The target was a D-isomer specific 2-hydroxyacid dehydrogenase catalytic domain-containing protein, possibly represented here by a single domain. Its site was a largely basic surface of helices and loops, bound in the model by an antibody Fv.

Target sequence: MTVSTELKDYVLDLYHPDALDLIQNIPGIQAILPGDPRMGTWHSDADGLMVRSDSRLTERDFAKAQRLRVVVKQDVGVDNIDLNAAKKRSITVHNTPLSTGH

Starting Fv: VH: EVQLVESGGGLVQPGGSLRLSCAASGYTFTNHFMNWVRQAPGKGLEWVGWIYTGNGATTYAADFKRRFTFSLDTSKSTAYLQMNSLRAEDTAVYYCAKDPPPDDPHGEYMDVWGQGTLVTVSS VL: DIQMTQSPSSLSASVGDRVTITCSASQDISKYLNWYQQKPGKAPKVLIYFADKLQSGVPSRFSGSGSGTDFTLTISSLQPEDFATYYCQQTNKSPYTFGQGTKVEIK

This is the structural model for those sequences.
Amino acid sequence: MTVSTELKDYVLDLYHPDALDLIQNIPGIQAILPGDPRMGTWHSDADGLMVRSDSRLTERDFAKAQRLRVVVKQDVGVDNIDLNAAKKRSITVHNTPLSTGH
Amino acid sequence: EVQLVESGGGLVQPGGSLRLSCAASGYTFTNHFMNWVRQAPGKGLEWVGWIYTGNGATTYAADFKRRFTFSLDTSKSTAYLQMNSLRAEDTAVYYCAKDPPPDDPHGEYMDVWGQGTLVTVSS
Amino acid sequence: DIQMTQSPSSLSASVGDRVTITCSASQDISKYLNWYQQKPGKAPKVLIYFADKLQSGVPSRFSGSGSGTDFTLTISSLQPEDFATYYCQQTNKSPYTFGQGTKVEIK
Repeated sequence: MTVSTELKDYVLDLYHPDALDLIQNIPGIQAILPGDPRMGTWHSDADGLMVRSDSRLTERDFAKAQRLRVVVKQDVGVDNIDLNAAKKRSITVHNTPLSTGH
Repeated sequence: EVQLVESGGGLVQPGGSLRLSCAASGYTFTNHFMNWVRQAPGKGLEWVGWIYTGNGATTYAADFKRRFTFSLDTSKSTAYLQMNSLRAEDTAVYYCAKDPPPDDPHGEYMDVWGQGTLVTVSS
Repeated sequence: DIQMTQSPSSLSASVGDRVTITCSASQDISKYLNWYQQKPGKAPKVLIYFADKLQSGVPSRFSGSGSGTDFTLTISSLQPEDFATYYCQQTNKSPYTFGQGTKVEIK
């Protein structure tokens, strides 16, 4: 018997609707979007996060996160993300500065 | 009534070790950040680090991470600070202090402090 | 590490005076700045958190302001019980550094 586990990605910031459509259609990924009632539980079960500049990811956030492995940042810069704290906990941060809003 | 009570302070020789306790009461102990802060006589406050009582995750200020270790006994609602290789400059009052529950988006401050326990490192 | 610099280091003022204490961060900390009061022989207590939010039970004569790198604690009408040392603390990024303190003496 096979147990299939979908990865959970939380989208913490507002993205263009076209980008949300793409995110929601990634195979093997359950995307949890702004406005979803589950948004407040991301520390317990997120496998990945998608952020722009409005969310702050701190050492306390990374300490509380139980399953988080990857953070994808759109927009220029990573000032809102504690990179050292992510590295300390083996969480990969990808920065994609060329967003669809260019 | 929320209370934090430190204990275990005292006189110790340079190179010695000491374990401080922070006994918590009056709230649900788990899922809070517990900070340690010290104050040398006549000096300002210095943040030592925190332990998250939900999973034991720790962060130390760089000067302490090789010599100081935080731990928990959740069955006793108690946090510990193990101090090793003590130096004269470690002489201070040591406080434990908790943050509000971490689901408060602005809850990154120490809302309850213990009374402190004095550690003196002297020959 | 983020350095926090308070000014002045000490001051004397009369009951009823408006007192202003400043705190400067070596880099942008948004509004992640707290103010604590410490009386001799006592543990600190929080007055202000998130730059401008008043802790429950703290008198309304205390207020905070600022964002980015420059922050202010104001006591609008100094009272005899306000004799204390005041510390700012940033919590934007560990280590969560304190300012060196400002001692307020009442004449």

Numbering is sequential along each chain; H: and L: mark the binder's heavy and light chains, and target residues have no prefix. Initially, the heavy chain covered helical residues Glu59, Arg60, Ala63, Lys64, Lys88 and Arg89, while both chains met the loop residue Arg56. All structures and outcomes here were computed, and none was measured. Each design was made from, and compared with, the best so far, termed the reference.

## Design 1: H:P102Y and L:T91W

H:P102Y replaced a CDR-H3 proline lying against Lys64, and L:T91W a CDR-L3 threonine whose backbone hydrogen-bonded to Arg56. When both were introduced, the predicted verdict for binding was impairment. H:Tyr102 reached His43, Ser44 and Lys64, and L:Trp91 kept the backbone bond, but H:Glu108 lost its salt bridge to Arg56. The added bulk may have disturbed the loops, though neither replacement could be singled out.

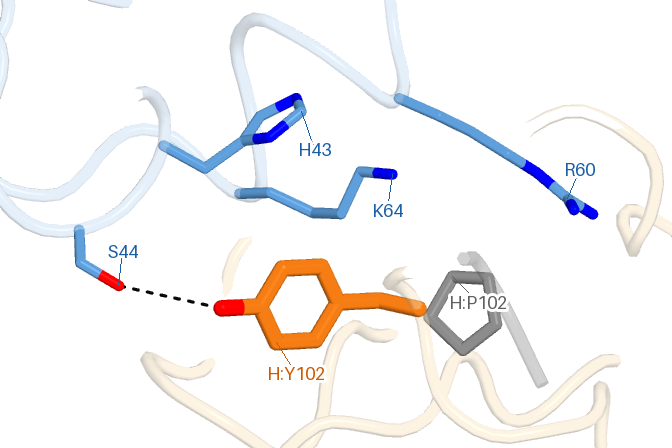
H:P102Y with target His43, Ser44, Arg60 and Lys64; close-ups show old side chains in gray, new ones in orange and target residues in blue. Dashes in these pictures mark polar contacts in a single prediction; the text follows the consensus of the predictions, so the two can differ.

## Design 2: L:Y32R

L:Tyr32, in CDR-L1, rested against Arg56. With L:Y32R, the modelled association seemed to hold. The arginine still packed there despite the like charge, and L:Asn92 and L:Tyr96 gained hydrogen bonds to Arg56 and Glu59, respectively. These contacts may have offset the repulsion.

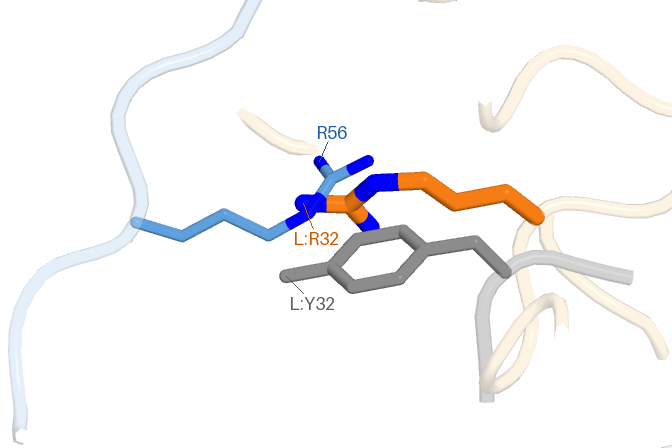
L:Y32R with target Arg56.

## Design 3: L:Y32S

L:Y32S exchanged the same ring beside Arg56 for a small polar group. This amounted to a downgrade in predicted binding. Serine made no lasting contact, and Arg56 lost its bonds to H:Glu108 and L:Thr91. The side chain was probably too short to support the target arginine.

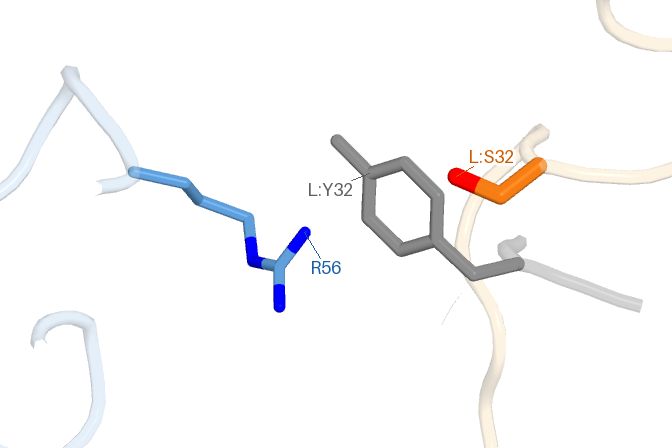
L:Y32S with target Arg56.

## Design 4: L:T91R

L:T91R placed a positive charge where threonine had bonded to Arg56 through its backbone. The variant was predicted to be a weaker binder than the reference. That bond survived, but L:Arg91 lay near Arg60, which lost its salt bridge to H:Asp99. Repulsion was a likely cause.

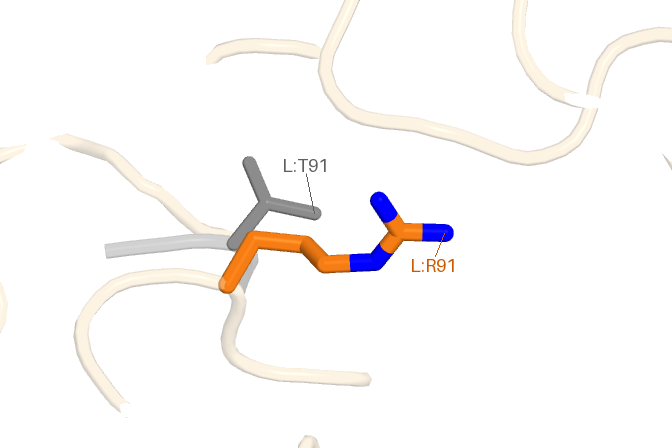
L:T91R, with no target residue near enough to draw.

## Design 5: L:Y32D and L:T91R

L:Y32D and L:T91R together altered two residues contacting Arg56, through ring and backbone respectively. Computed binding after these replacements remained comparable, so the reference was kept. L:Asp32 formed a salt bridge with Arg56, while L:Arg91 still lay near Arg60. Since L:T91R alone had fared worse, the aspartate appeared to compensate, perhaps by balancing the charge.

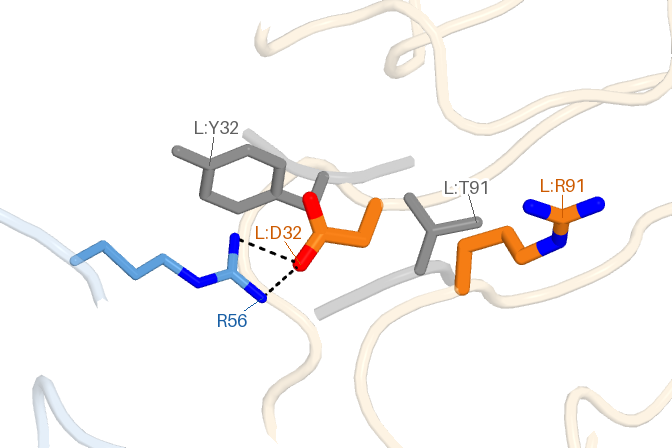
L:Y32D and L:T91R with target Arg56.

## Design 6: H:F33Y

H:Phe33, in CDR-H1, packed against Arg60 and Lys64. When H:F33Y added a hydroxyl to its ring, the prediction was severe impairment. The complex could not be modelled reliably, leaving no contacts to explain the result. The hydroxyl may have been buried without a partner.

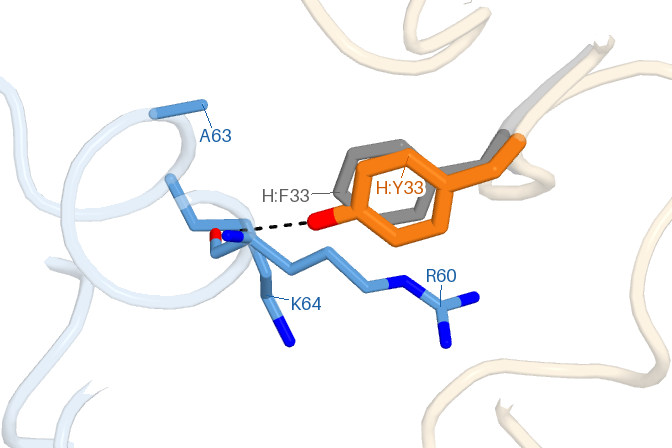
H:F33Y with target Arg60, Ala63 and Lys64.

## Design 7: H:F33L

H:F33L made the same contact with Arg60 and Lys64 aliphatic. With leucine, the modelled association seemed to deteriorate sharply. Again no dependable pose emerged. Hydrophobicity alone seemed insufficient, possibly because a flat aromatic face better suits long, positively charged side chains.

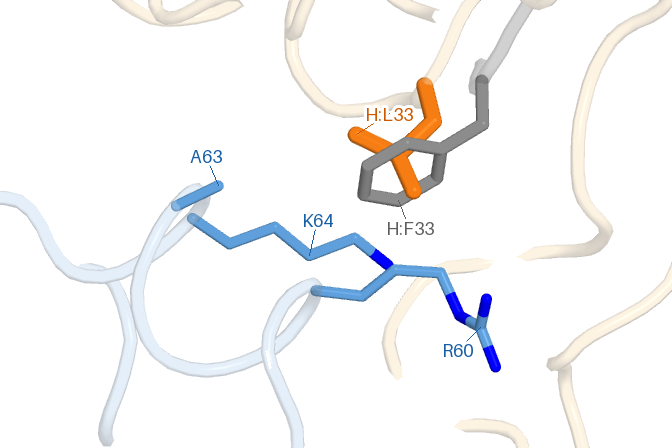
H:F33L with target Arg60, Ala63 and Lys64.

## Design 8: H:N55S and L:Y96A

H:N55S shortened a CDR-H2 residue hydrogen-bonded to the Ala63 backbone, and L:Y96A removed a CDR-L3 ring that only grazed Arg60. The pair was neutral for predicted binding and was not retained. H:Ser55 preserved the bond, while L:Ala96 had no stable contact. Neither original side chain therefore seemed essential.

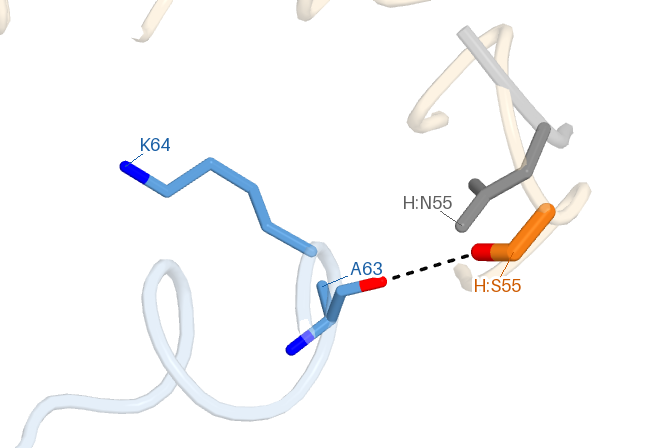
H:N55S with target Ala63 and Lys64.

## Design 9: H:E108Q and L:Y32R

H:E108Q neutralized a CDR-H3 glutamate that paired with Arg56 and lay against Arg60, while L:Y32R replaced the ring beside Arg56. This variant was predicted to be a stronger binder and became the reference. H:Gln108 lost the salt bridge but stayed against Arg60, L:Arg32 packed on Arg56, and L:Asn92 gained a hydrogen bond to it. Because L:Y32R alone had been neutral, H:E108Q appeared to help, at least in this pairing. The contacts did not explain why.

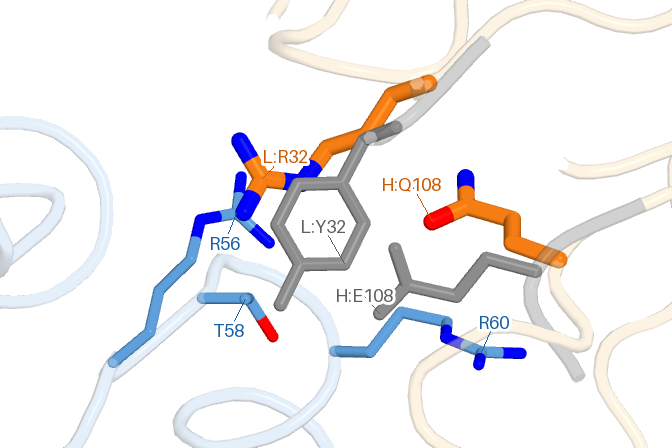
H:E108Q and L:Y32R with target Arg56, Thr58 and Arg60.

## Design 10: H:T58F

H:Thr58, in CDR-H2, hydrogen-bonded to Arg89 through its backbone. After H:T58F, computed binding remained comparable, and the threonine was kept. Phenylalanine made the same bond and added no contact of its own, suggesting that the main chain mattered most here.

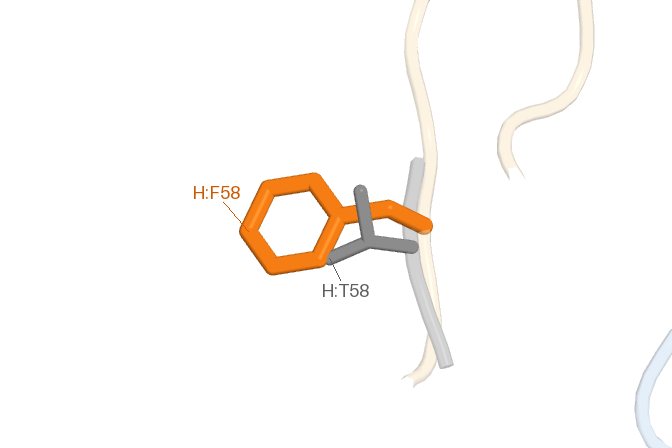
H:T58F, with no target residue within drawing range.

## Design 11: H:F33L and H:N55L

H:F33L removed the ring now touching Arg60, Ala63 and Lys64, and H:N55L removed the amide bonded to the Ala63 backbone. When both were introduced, predicted binding was greatly impaired. No trustworthy pose was obtained. H:F33L had behaved similarly alone and could account for this, leaving the effect of H:N55L unknown.

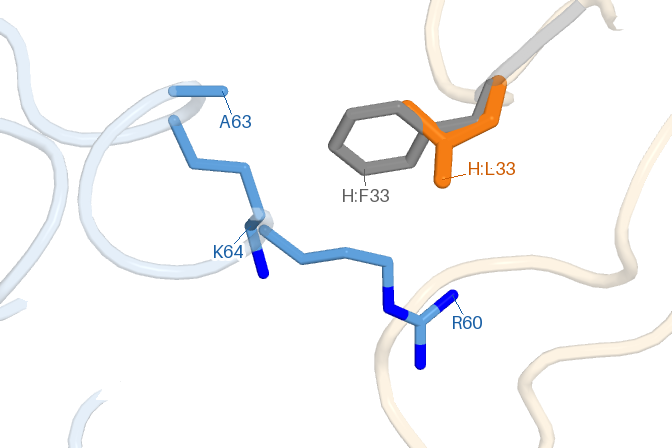
H:F33L with target Arg60, Ala63 and Lys64, the variant superimposed on the earlier design's pose.

## Design 12: H:P102Y

H:P102Y alone replaced the proline against Lys64. With it, the modelled association seemed to deteriorate. Yet the tyrosine hydrogen-bonded to His43 and Asp61 and packed against His43, Arg60 and Lys64. These contacts did not explain the decline; fitting a large ring may have strained CDR-H3.

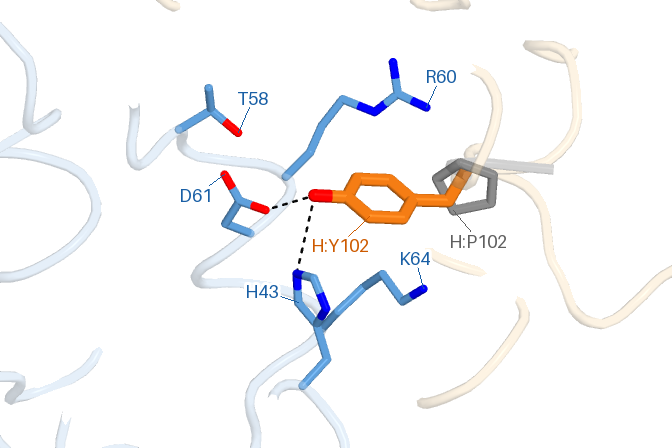
H:P102Y with target His43, Thr58, Arg60, Asp61 and Lys64.

## Design 13: H:D104I and L:R32F

H:D104I replaced a CDR-H3 aspartate that brushed Arg60, and L:R32F the arginine against Arg56. Together they were a major downgrade in predicted binding, and no reliable complex was modelled. Tyrosine had been tolerated at the light-chain position, which cast some suspicion on losing the aspartate near a basic surface, but the replacements were not tested separately.

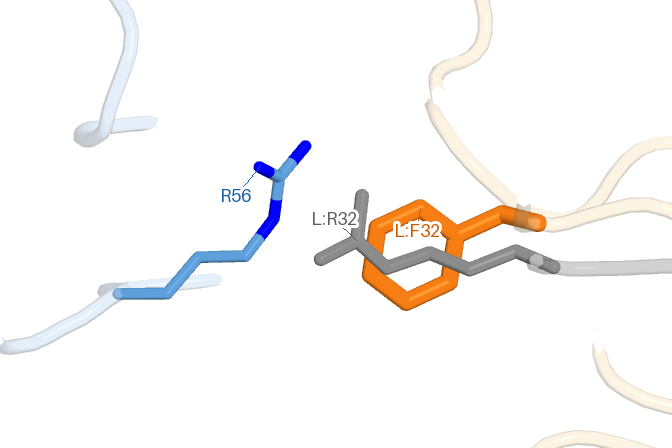
L:R32F with target Arg56.

## Design 14: H:A57D

H:Ala57, in CDR-H2, lay against Ala63. The H:A57D variant was predicted to bind more strongly and became the reference. Aspartate retained that contact and added a salt bridge to Arg89, although H:Asp99 lost its own to Arg60. A short acidic side chain probably suited this spot because it reached a basic neighbour without giving up packing.

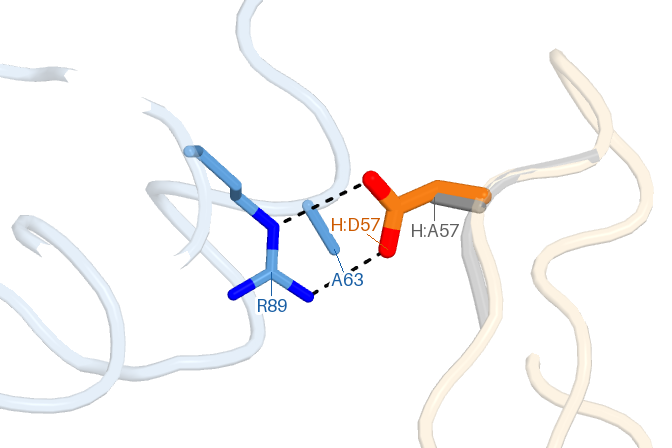
H:A57D with target Ala63 and Arg89.

## Design 15: H:F33W

H:F33W enlarged the ring that met Arg60, Ala63 and Lys64. Computed binding afterwards remained comparable, and phenylalanine was kept. Tryptophan packed against Arg60 and Lys64, although its position lost contact with Ala63 and H:Pro102 came away from the target. The site thus seemed to accept a larger aromatic face, so size alone was unlikely to explain the tyrosine result.

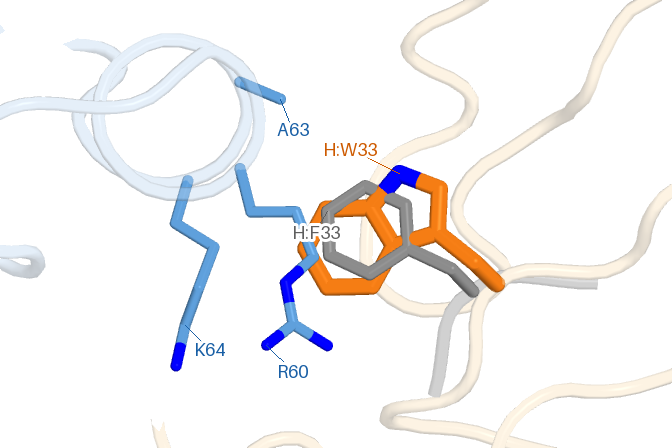
H:F33W with target Arg60, Ala63 and Lys64.

## Design 16: H:P102E and H:G107K

H:P102E replaced the proline now against Arg60 and Lys64, and H:G107K a glycine whose backbone bonded to Arg60. When both were introduced, no change in binding was predicted, and the reference stood. H:Glu102 only skimmed Arg60, H:Lys107 kept the backbone bond, and H:Gln108 gained a hydrogen bond to Arg60. That bond may have offset the lost packing; proline seemed dispensable in this combination.

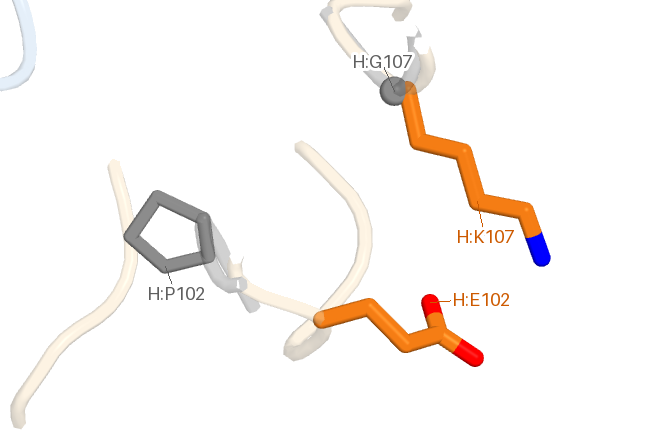
H:P102E and H:G107K, with the old binder superimposed on the new pose and no target residue near enough to draw.

## Design 17: L:K93Y

L:Lys93, in CDR-L3, made only marginal contact with Asp82. With L:K93Y, the modelled association seemed to improve, giving a new reference. Tyrosine packed against Asp82, and H:Asn55 gained contact with Gln66, while L:Ser94 lost its hydrogen bond to Glu59. The ring probably offered a firmer surface than the flexible lysine, which had formed no salt bridge.

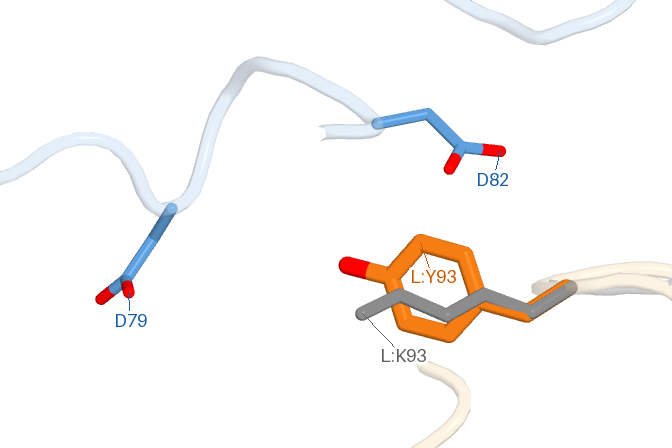
L:K93Y with target Asp79 and Asp82.

## The resulting design

Design 17 was the best overall, carrying H:A57D, H:E108Q, L:Y32R and L:K93Y. Its predicted binding was far better than that of the starting Fv, and its interface was modelled with confidence.

Final Fv: VH: EVQLVESGGGLVQPGGSLRLSCAASGYTFTNHFMNWVRQAPGKGLEWVGWIYTGNGDTTYAADFKRRFTFSLDTSKSTAYLQMNSLRAEDTAVYYCAKDPPPDDPHGQYMDVWGQGTLVTVSS VL: DIQMTQSPSSLSASVGDRVTITCSASQDISKRLNWYQQKPGKAPKVLIYFADKLQSGVPSRFSGSGSGTDFTLTISSLQPEDFATYYCQQTNYSPYTFGQGTKVEIK

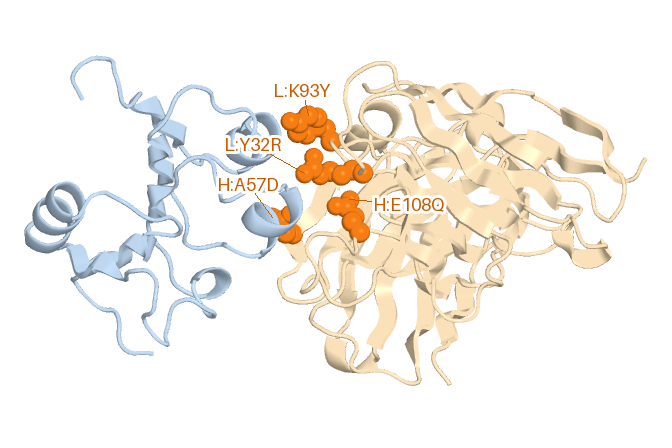
The final complex, with the target in pale blue, the binder in pale orange and side chains differing from the start as orange spheres.

## What the target favored

The predictions favored an aromatic core over the helix bearing Glu59, Arg60, Ala63 and Lys64, formed by H:Phe33, H:Trp50 and H:Tyr52. Of these, only H:Phe33 was varied, and only tryptophan matched it. Around this core, they favored an acid at H:57 facing Arg89, neutral glutamine at H:108 when paired with L:Arg32, and tyrosine at L:93 against Asp82.

At L:32, a side chain able to engage Arg56 by packing or charge was preferred. A small polar residue sufficed at H:55, while H:58 and H:107 bonded through the backbone and tolerated larger side chains. H:Thr59, never varied, hydrogen-bonded to Glu59, Lys88 and Arg89.

The predictions disfavored tyrosine or leucine at H:33, tyrosine at H:102, serine at L:32, an uncompensated arginine at L:91, and the combination of H:D104I with L:R32F. Despite the basic site, neither added negative charge nor added contacts guaranteed better predicted binding.